Mutating an antibody Fv against a CopG family transcriptional regulator

The target was a CopG family transcriptional regulator: MGSSPLSIRFDDAVLERLRRRASARDATASGWAQRLVDEGLRQQEFVGIVFRDGPSGRRAGLMGGPDVWEVVSAVRGSDQRGDAAIVAAARDLDLSVARVQTAVAYYGAHAEEIDAEIVENEIAADEALRAWRAQQQLLS

The starting Fv was: VH: QVQLVQSGAEVKKPGASVKVSCKAFGYTSTNYFMHWVRQAPGQGLEWVGWILLSKGLTRYAQKFQGRVTMTRDTSISTAYMELSRLRSDDTAVYYCARFEGGLFSGFASWGQGTMVTVSS VL: DIQMTQSPSSVSASVGDRVTIACQASQYISFFLNWYQQRPGKAPQLLIYAADILQSGVPSRFSGSGSGTDFTLTINSLQPEDFATYYCQQIFRFIYTFGGGTKLEIK

Backbone model:
């Protein structure tokens, strides 16, 4: 039920690289290692998914393509259901159906993570629109 | 399997505030939404709002704007709902609830409910 | 906020009957509609999500249909344990609302 500790002895060169990269992110070496292991396992489970940093933090994305949340947003916003929604999203995003299916599969396993990213994007867009409208009212 | 455990019943006077807690067990991520739903005696369900525990972002039903505040303590996996300027028609059972699975599922996990009674 | 209108507010039916409950949204919600059953003194229980998908453990006599704005819950061959209040809920665009409820009375 709870987690058990795992002790790992790294080669010195690997440990130094880990510490350097963790420090660059203001993270502990153990915290960053834990995250990298989880991400690595997920990449094995969902071939074609990568993790990358962006202005809004570290997110899952399609290698050479959009973030998973963007693909899922397109599928959710479709007026189609099931396979038709996947086909429509693939067309709209210029992706193969297989790559959209990969993003949807990742969503099935990590839905709360992706839902939070979609909501964050919607809130940011609303705030930007509100700020723009305030500027227009001041300048009128 | 997630269990949601809420704080105990409250009796309040009109004009006071109440703060109800909901602790989640069996879940290790903070990247999820906690919803609050209330039900006055003999009445239907009303959605009050949600909080995203990881970020503290909230959305409230229009009816509760300005009177409800949702917060959380990430260190203990606990969400809170505070309702201010209480009136007698705020007498209700307040539930916390959450989705399991994602946007295409519904509230599959519910707390036991917290009775809030507002009387003079 | 999106308004959800349920009808009828109550219905009396006999064991074995087919019962239909309607739910109408004030604007387009695609298939983002759930149905709940609430027995007296209990928290609600999810029956159907995504308009027509049965939650695990829900008997096949329950079914949902509809999309857009008009949705229906159907109970085929009503059983005594189906005596409860039923609620629809929309989950479109992260603001959630419930219908007013339909009380099903066995008679």
């Amino acid at each position: 039920m709870g987690s058990s500790p795992l002790s790992i002895r790294f080669d010195d060169a690997v440990l130094e690289r880990l510490r350097r990269r963790a420090s660059a992110r203001d993270a502990t070496a153990s915290g960053w290692a834990q995250r990298l292991v989880d991400e690595g396992l997920r990449q094995q489970e969902f071939v074609g998914i990568v993790f990358r940093d962006g202005p809004s933090g570290r997110r899952a994305g399609l290698m050479g393509g959009p973030d998973v949340w963007e693909v899922v947003s397109a599928v959710r916003g479709s007026d189609q259901r099931g396979d038709a929604a996947i086909v429509a999203a693939a067309r709209d995003l210029d992706l193969s159906v297989a790559r959209v299916q990969t993003a949807v599969a990742y969503y099935g396993a990590h839905a709360e993570e992706i839902d939070a990213e979609i909501v964050e994007n919607e809130i940011a867009a609303d705030e930007a629109l509100r700020a723009w409208r305030a500027q227009q009212q001041l300048l009128s | 399997q997630v269990q949601l455990v809420q704080s105990g019943a409250e009796v309040k006077k009109p004009g006071a505030s109440v703060k109800v807690s909901c602790k989640a067990f069996g879940y290790t991520s903070t990247n999820y939404f906690m919803h609050w739903v209330r039900q006055a005696p003999g009445q239907g369900l009303e959605w009050v709002g949600w909080i995203l525990l990881s970020k503290g972002l909230t959305r409230y039903a229009q009816k509760f704007q300005g009177r409800v505040t949702m917060t959380r303590d990430t260190s203990i996996s606990t969400a809170y709902m505070e309702l201010s300027r209480l009136r007698s028609d705020d007498t209700a059972v307040y539930y916390c609830a959450r989705f399991e699975g994602g946007l295409f599922s519904g509230f599959a996990s519910w707390g036991q409910g917290t009775m809030v009674t507002v009387s003079s | 906020d999106i308004q959800m209108t349920q009808s009828p507010s109550s219905v009396s039916a006999s064991v074995g009957d087919r019962v239909t409950i309607a739910c109408q949204a004030s604007q387009y919600i695609s298939f983002f509609l759930n149905w709940y059953q609430q027995r007296p003194g209990k928290a609600p229980q999810l029956l159907i999500y995504a308009a027509d998908i049965l939650q695990s453990g829900v008997p096949s006599r329950f079914s949902g249909s509809g999309s857009g704005t008009d949705f229906t819950l159907t109970i085929n061959s009503l059983q005594p344990e189906d005596f409860a209040t039923y609620y629809c809920q929309q989950i479109f665009r992260f603001i959630y609302t419930f219908g007013g409820g339909t009380k099903l009375e066995i008679k």

All structures and outcomes described here are computed predictions, and none was checked by experiment.

The first trial changed L:Phe31 to Met in CDR-L1 and was predicted to destabilize the complex severely. (H: and L: mark the antibody's heavy and light chains, target residues have no prefix, and each chain is numbered sequentially.) The phenyl ring had rested against target Arg81, a natural pairing of an aromatic face with a flat, cationic group. With methionine, the Fv could not be placed reliably, so there were no new contacts to inspect. Presumably a flexible chain was a poor substitute for the ring. The starting Fv remained the parent, the best design so far and the basis for the next mutation.

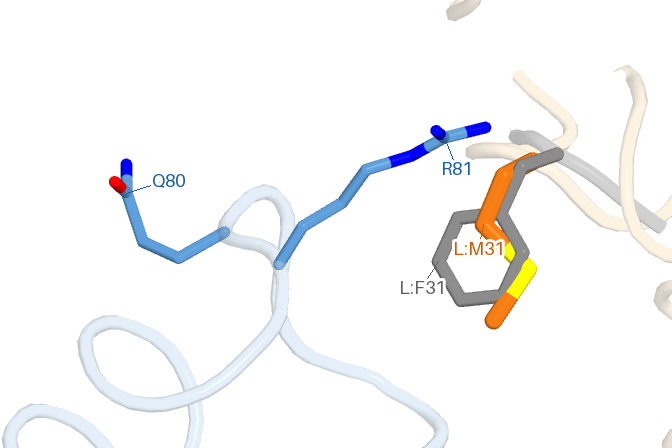
L:Phe31 to Met beside target Gln80 and Arg81, with the old side chain in gray, the new one in orange and target residues in blue. Each close-up shows one of several predicted models, with close polar atoms joined by dashes; some don't hold up in repeat predictions, and the text doesn't count them.

In the second trial, L:Ile53 to Arg in CDR-L2 was expected to enhance affinity. The isoleucine had made no consistent contact, whereas the arginine lay near target Arg81. Two positive charges should repel, so this contact did not explain the gain, although neighboring L:Asp52, which formed a salt bridge with Arg81, may have eased the repulsion. This variant became the parent.

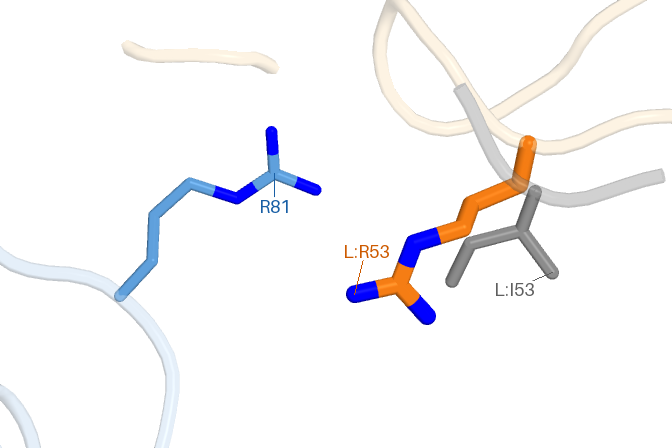
L:Ile53 to Arg, shown with target Arg81.

The third trial, H:Phe99 to Tyr in CDR-H3, left predicted affinity essentially unchanged. The phenylalanine had only grazed target Glu112, and the tyrosine formed a hydrogen bond to Asp115. A hydroxyl suits a carboxylate, but both must give up water to pair, which may have cancelled the benefit. The parent kept its phenylalanine.

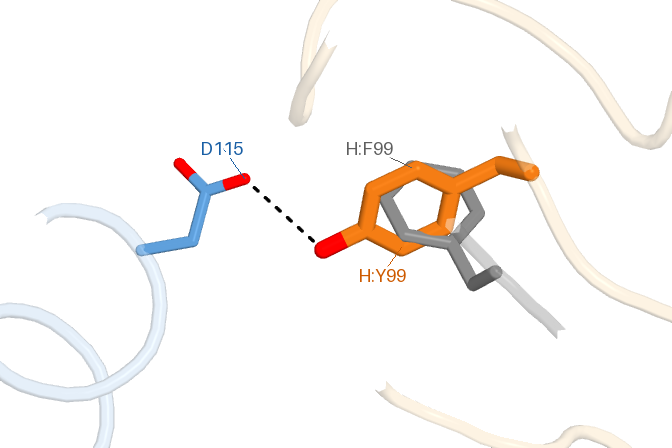
H:Phe99 to Tyr, shown with target Asp115.

Further along that loop, H:Gly102 to Tyr was predicted to destabilize the complex and was dropped. The glycine had lightly touched target Tyr107, Ala111 and Asp115, yet the much larger tyrosine found no lasting partner. The loop probably passed too close to the target there to accommodate a ring, or needed a backbone shape that glycine adopts more easily.

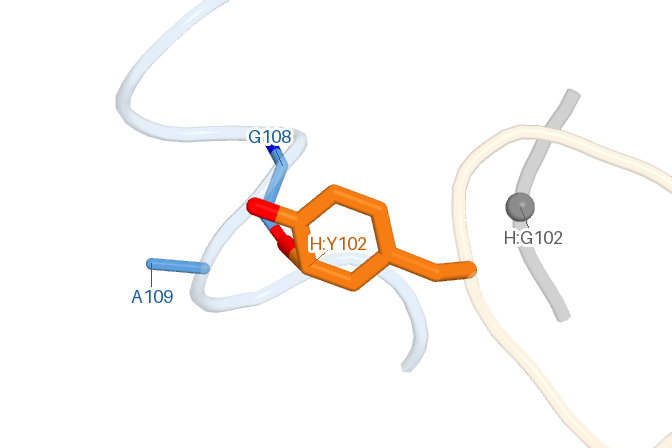
H:Gly102 to Tyr with target Gly108 and Ala109, the old binder superimposed on the new pose.

Changing L:Ile91 to Ser in CDR-L3 made little difference to the predicted stability of the complex. The isoleucine had taken part in a backbone hydrogen bond with target Arg76, while the serine merely brushed that residue. Neither the bond nor the branched side chain seemed essential, and the parent stayed as it was.

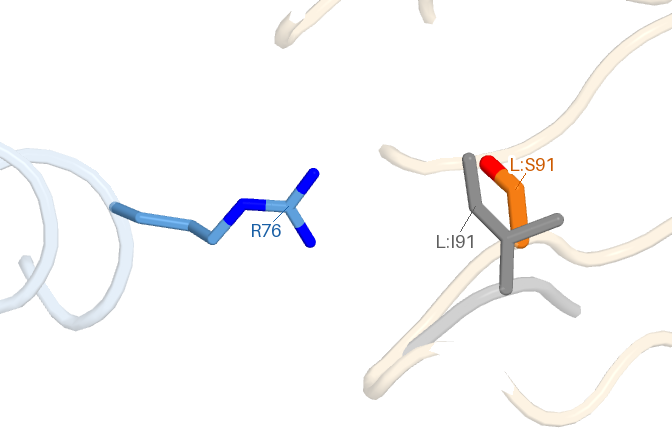
L:Ile91 to Ser, shown with target Arg76.

The sixth trial changed H:Ser29 to Ala in CDR-H1 and was expected neither to enhance nor to reduce affinity. Both residues made only glancing contact with target Glu112, so the hydroxyl apparently contributed little. Elsewhere, H:Phe33 stopped packing against Asp115 at no evident cost. The mutation was not retained.

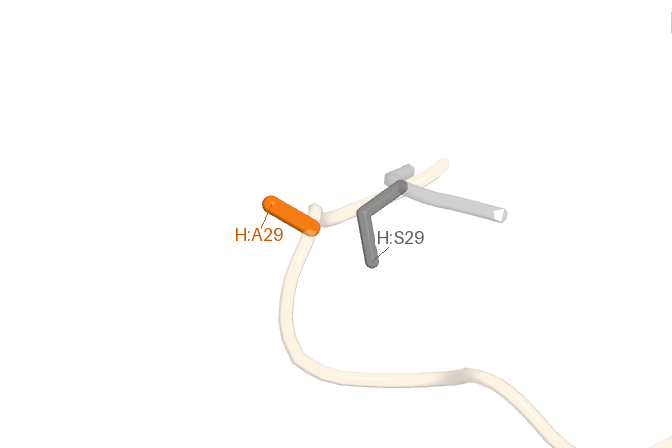
H:Ser29 to Ala, with the old binder superimposed on the new pose and no target residue near enough to draw.

Next came L:Phe92 to His in CDR-L3, which was predicted to stabilize the complex and was carried forward. Neither ring engaged the target consistently, so the contacts offered no explanation. A smaller, more polar ring might have suited the loop's own surroundings better.

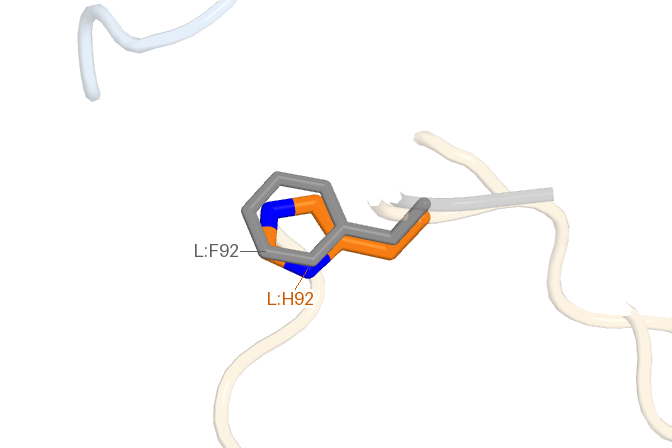
L:Phe92 to His, with no target residue close enough to appear.

The eighth trial, H:Thr30 to Asn in CDR-H1, was expected to enhance affinity and gave a new parent. This position had no persistent target contact before or after, and the only change seen elsewhere was that H:Tyr32 ceased to pack against target Glu112. Any benefit was presumably indirect, perhaps because asparagine tolerates backbone conformations that the branched threonine disfavors.

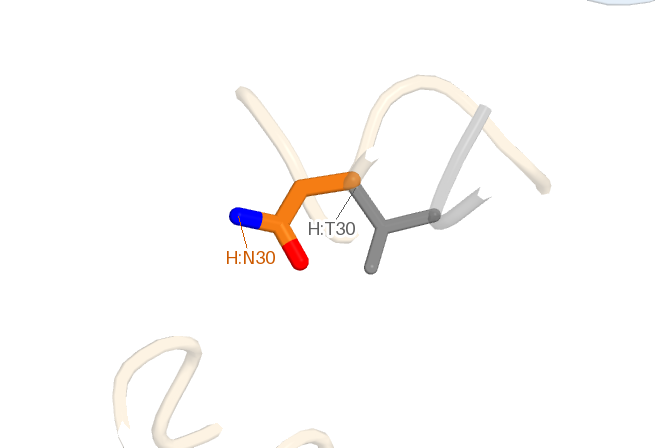
H:Thr30 to Asn, with no target residue within drawing range.

At the adjacent position, H:Asn31 to Ser was predicted to stabilize the complex. The asparagine had skimmed target Glu112, Glu113 and Ala116, and the shorter serine gave up those marginal contacts. Meanwhile, H:Leu52 in CDR-H2 gained packing against Glu120. Trimming one loop may have let its neighbor settle closer to the target helix. The serine joined the parent.

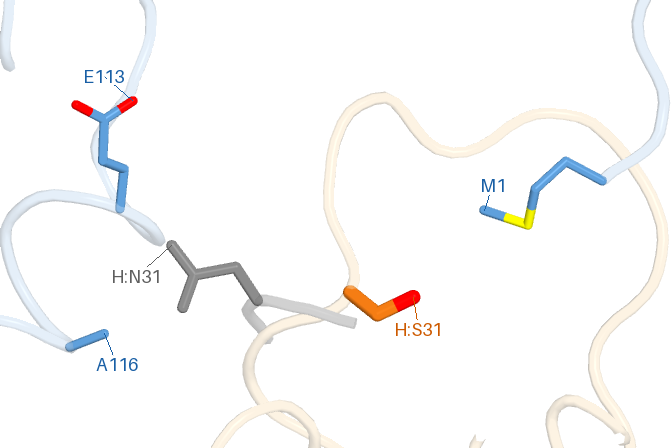
H:Asn31 to Ser, shown with target Met1, Glu113 and Ala116.

In the tenth trial, L:Phe94 to Met in CDR-L3 was expected to reduce affinity sharply. The ring had lain against target Arg76, Asp115, Ile118 and Val119, and methionine kept only Val119. H:Phe104 also lost its packing against Tyr107 and Gly108, and a new salt bridge from H:Arg59 to Asp126 did not compensate. The broad, rigid ring seemed to span this patch in a way that a slender chain could not, even a hydrophobic one. The phenylalanine stayed.

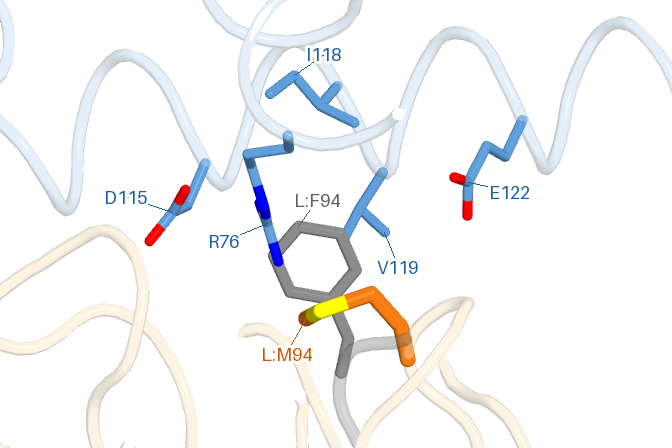
L:Phe94 to Met, shown with target Arg76, Asp115, Ile118, Val119 and Glu122.

Mutating the next residue, L:Ile95 to Arg, was predicted to destabilize the complex. Neither side chain held a target contact, but packing was lost between H:Leu52 and target Glu120 and between H:Phe104 and Gly108. This end of CDR-L3 usually lies near the heavy chain, so a long, charged residue may have disturbed the fit between the domains. The mutation was discarded.

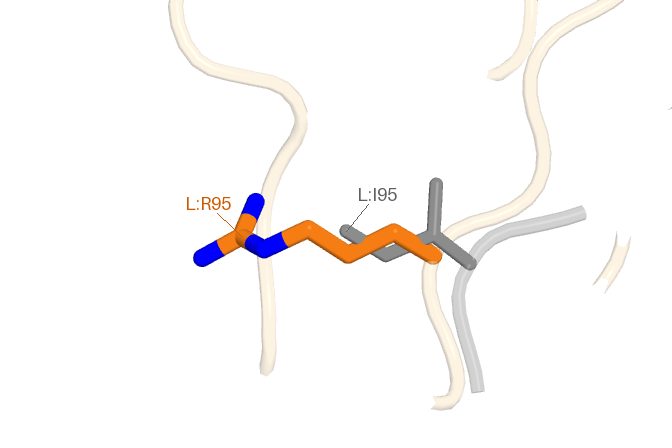
L:Ile95 to Arg, with no target residue near enough to show.

With H:Glu100 to Tyr in CDR-H3, expected affinity stayed about level, and the parent was retained. Both residues just reached target Glu112, so removing a negative charge from the edge of this acidic surface brought no net gain. H:Leu103 lost its packing and backbone hydrogen bond with Tyr107, and H:Phe104 lost its packing against Gly108. Those losses were either tolerable or offset by reduced repulsion.

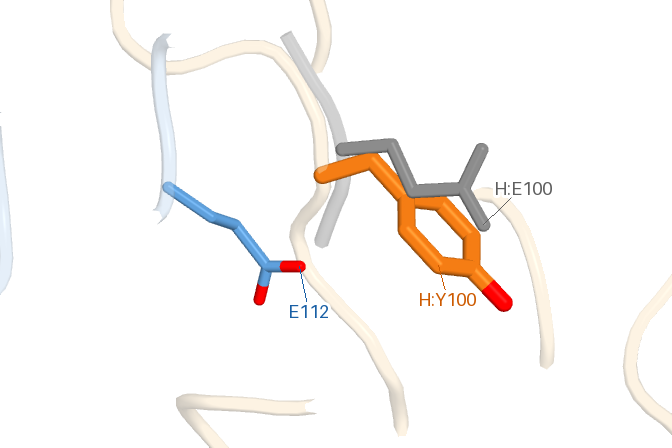
H:Glu100 to Tyr, shown with target Glu112.

The thirteenth trial changed L:Phe32 to Asn in CDR-L1 and was predicted to destabilize the complex greatly. The ring had packed against target Arg76, which the small amide hardly reached, and the Fv shifted on the target. H:Phe33 came away from Ala116 and H:Leu52 from Glu120, and the salt bridge between H:Arg98 and Glu112 broke. In exchange, H:Arg59 paired with Asp126 and L:Ser30 hydrogen-bonded to the backbone of Ser78. Such widespread changes suggested that the ring helped set the whole binding orientation. The parent kept it.

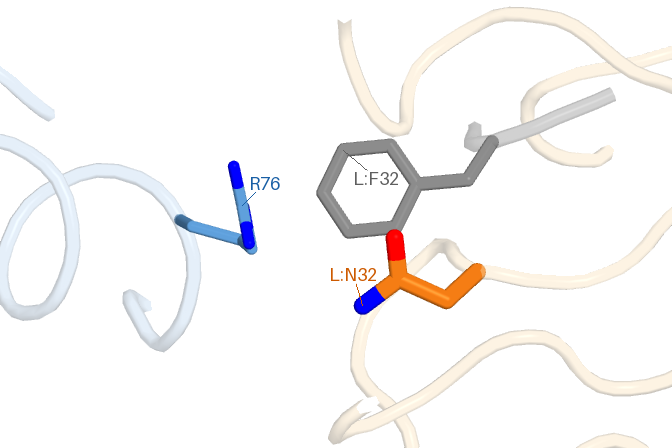
L:Phe32 to Asn, shown with target Arg76.

Back in CDR-L3, L:Ile91 to Asn was expected to reduce affinity and was not adopted. In this parent the isoleucine only grazed target Arg76, and asparagine restored the backbone hydrogen bond. H:Leu103 also gained a backbone hydrogen bond with Arg76 and packing against Asp115. However, H:Arg59 traded its salt bridge with Glu122 for one with Asp126, while H:Phe33 and H:Leu52 lost their packing against Ala116 and Glu120, respectively. Since serine had been tolerated here in an earlier parent, polarity alone was an unlikely cause. More plausibly, asparagine favored an arrangement that cost the heavy chain some of its fit along the helix.

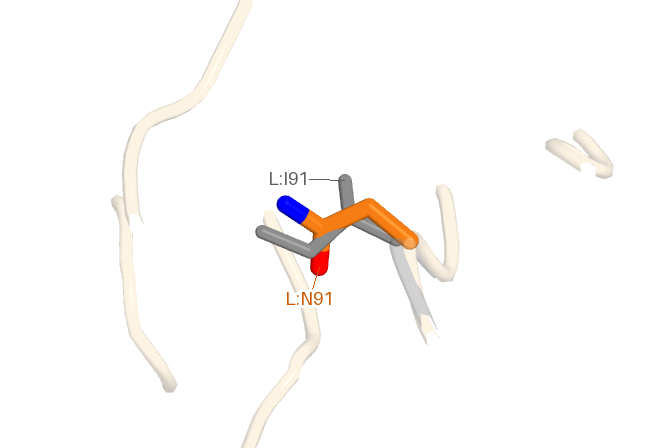
L:Ile91 to Asn, with the old binder superimposed on the new pose and no target residue close enough to draw.

The best design was therefore the one from the ninth trial, combining L:Ile53 to Arg, L:Phe92 to His, H:Thr30 to Asn and H:Asn31 to Ser. It was predicted to form a far more stable complex than the starting Fv, although its interface was modelled with only moderate confidence.

Its sequence was: VH: QVQLVQSGAEVKKPGASVKVSCKAFGYTSNSYFMHWVRQAPGQGLEWVGWILLSKGLTRYAQKFQGRVTMTRDTSISTAYMELSRLRSDDTAVYYCARFEGGLFSGFASWGQGTMVTVSS VL: DIQMTQSPSSVSASVGDRVTIACQASQYISFFLNWYQQRPGKAPQLLIYAADRLQSGVPSRFSGSGSGTDFTLTINSLQPEDFATYYCQQIHRFIYTFGGGTKLEIK

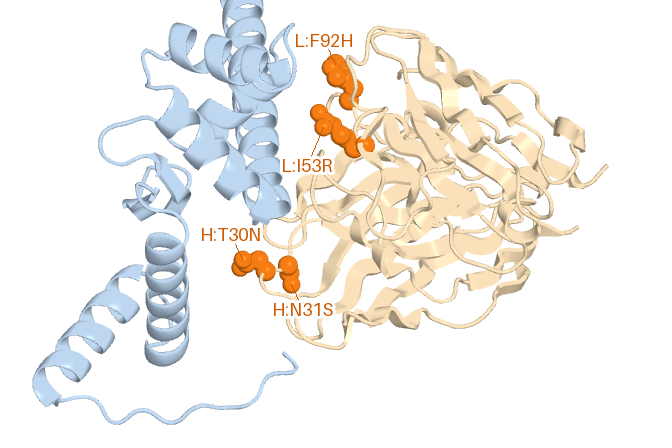
The whole final complex, with the target in pale blue, the binder in pale orange and the side chains that differ from the start as orange spheres.

For this target, the predictions favored aromatic rings at L:Phe31 against Arg81, L:Phe32 against Arg76, and L:Phe94 across Arg76, Asp115, Ile118 and Val119, though only one replacement was tried at each. In the final model, H:Phe33, H:Trp50, H:Leu52 and H:Leu57 laid hydrophobic side chains along the helix from Asp115 to Ile123, while H:Leu103 and H:Phe104 covered Tyr107. Complementary charges paired H:Arg98 with Glu112, H:Lys55 with Glu120, H:Arg59 with Glu122 and L:Asp52 with Arg81. These latter hydrophobic and charged residues were never mutated, so their importance was inferred from contacts alone.

The predicted gains came from the margins, with arginine at L:53, histidine at L:92, asparagine at H:30 and serine at H:31. The predictions disfavored replacing the contacting light-chain rings with flexible or small polar side chains, as well as bulk at H:102, arginine at L:95 and asparagine at L:91. On the whole, they favored preserving the aromatic packing and the fit along the helix over adding hydrogen bonds or salt bridges.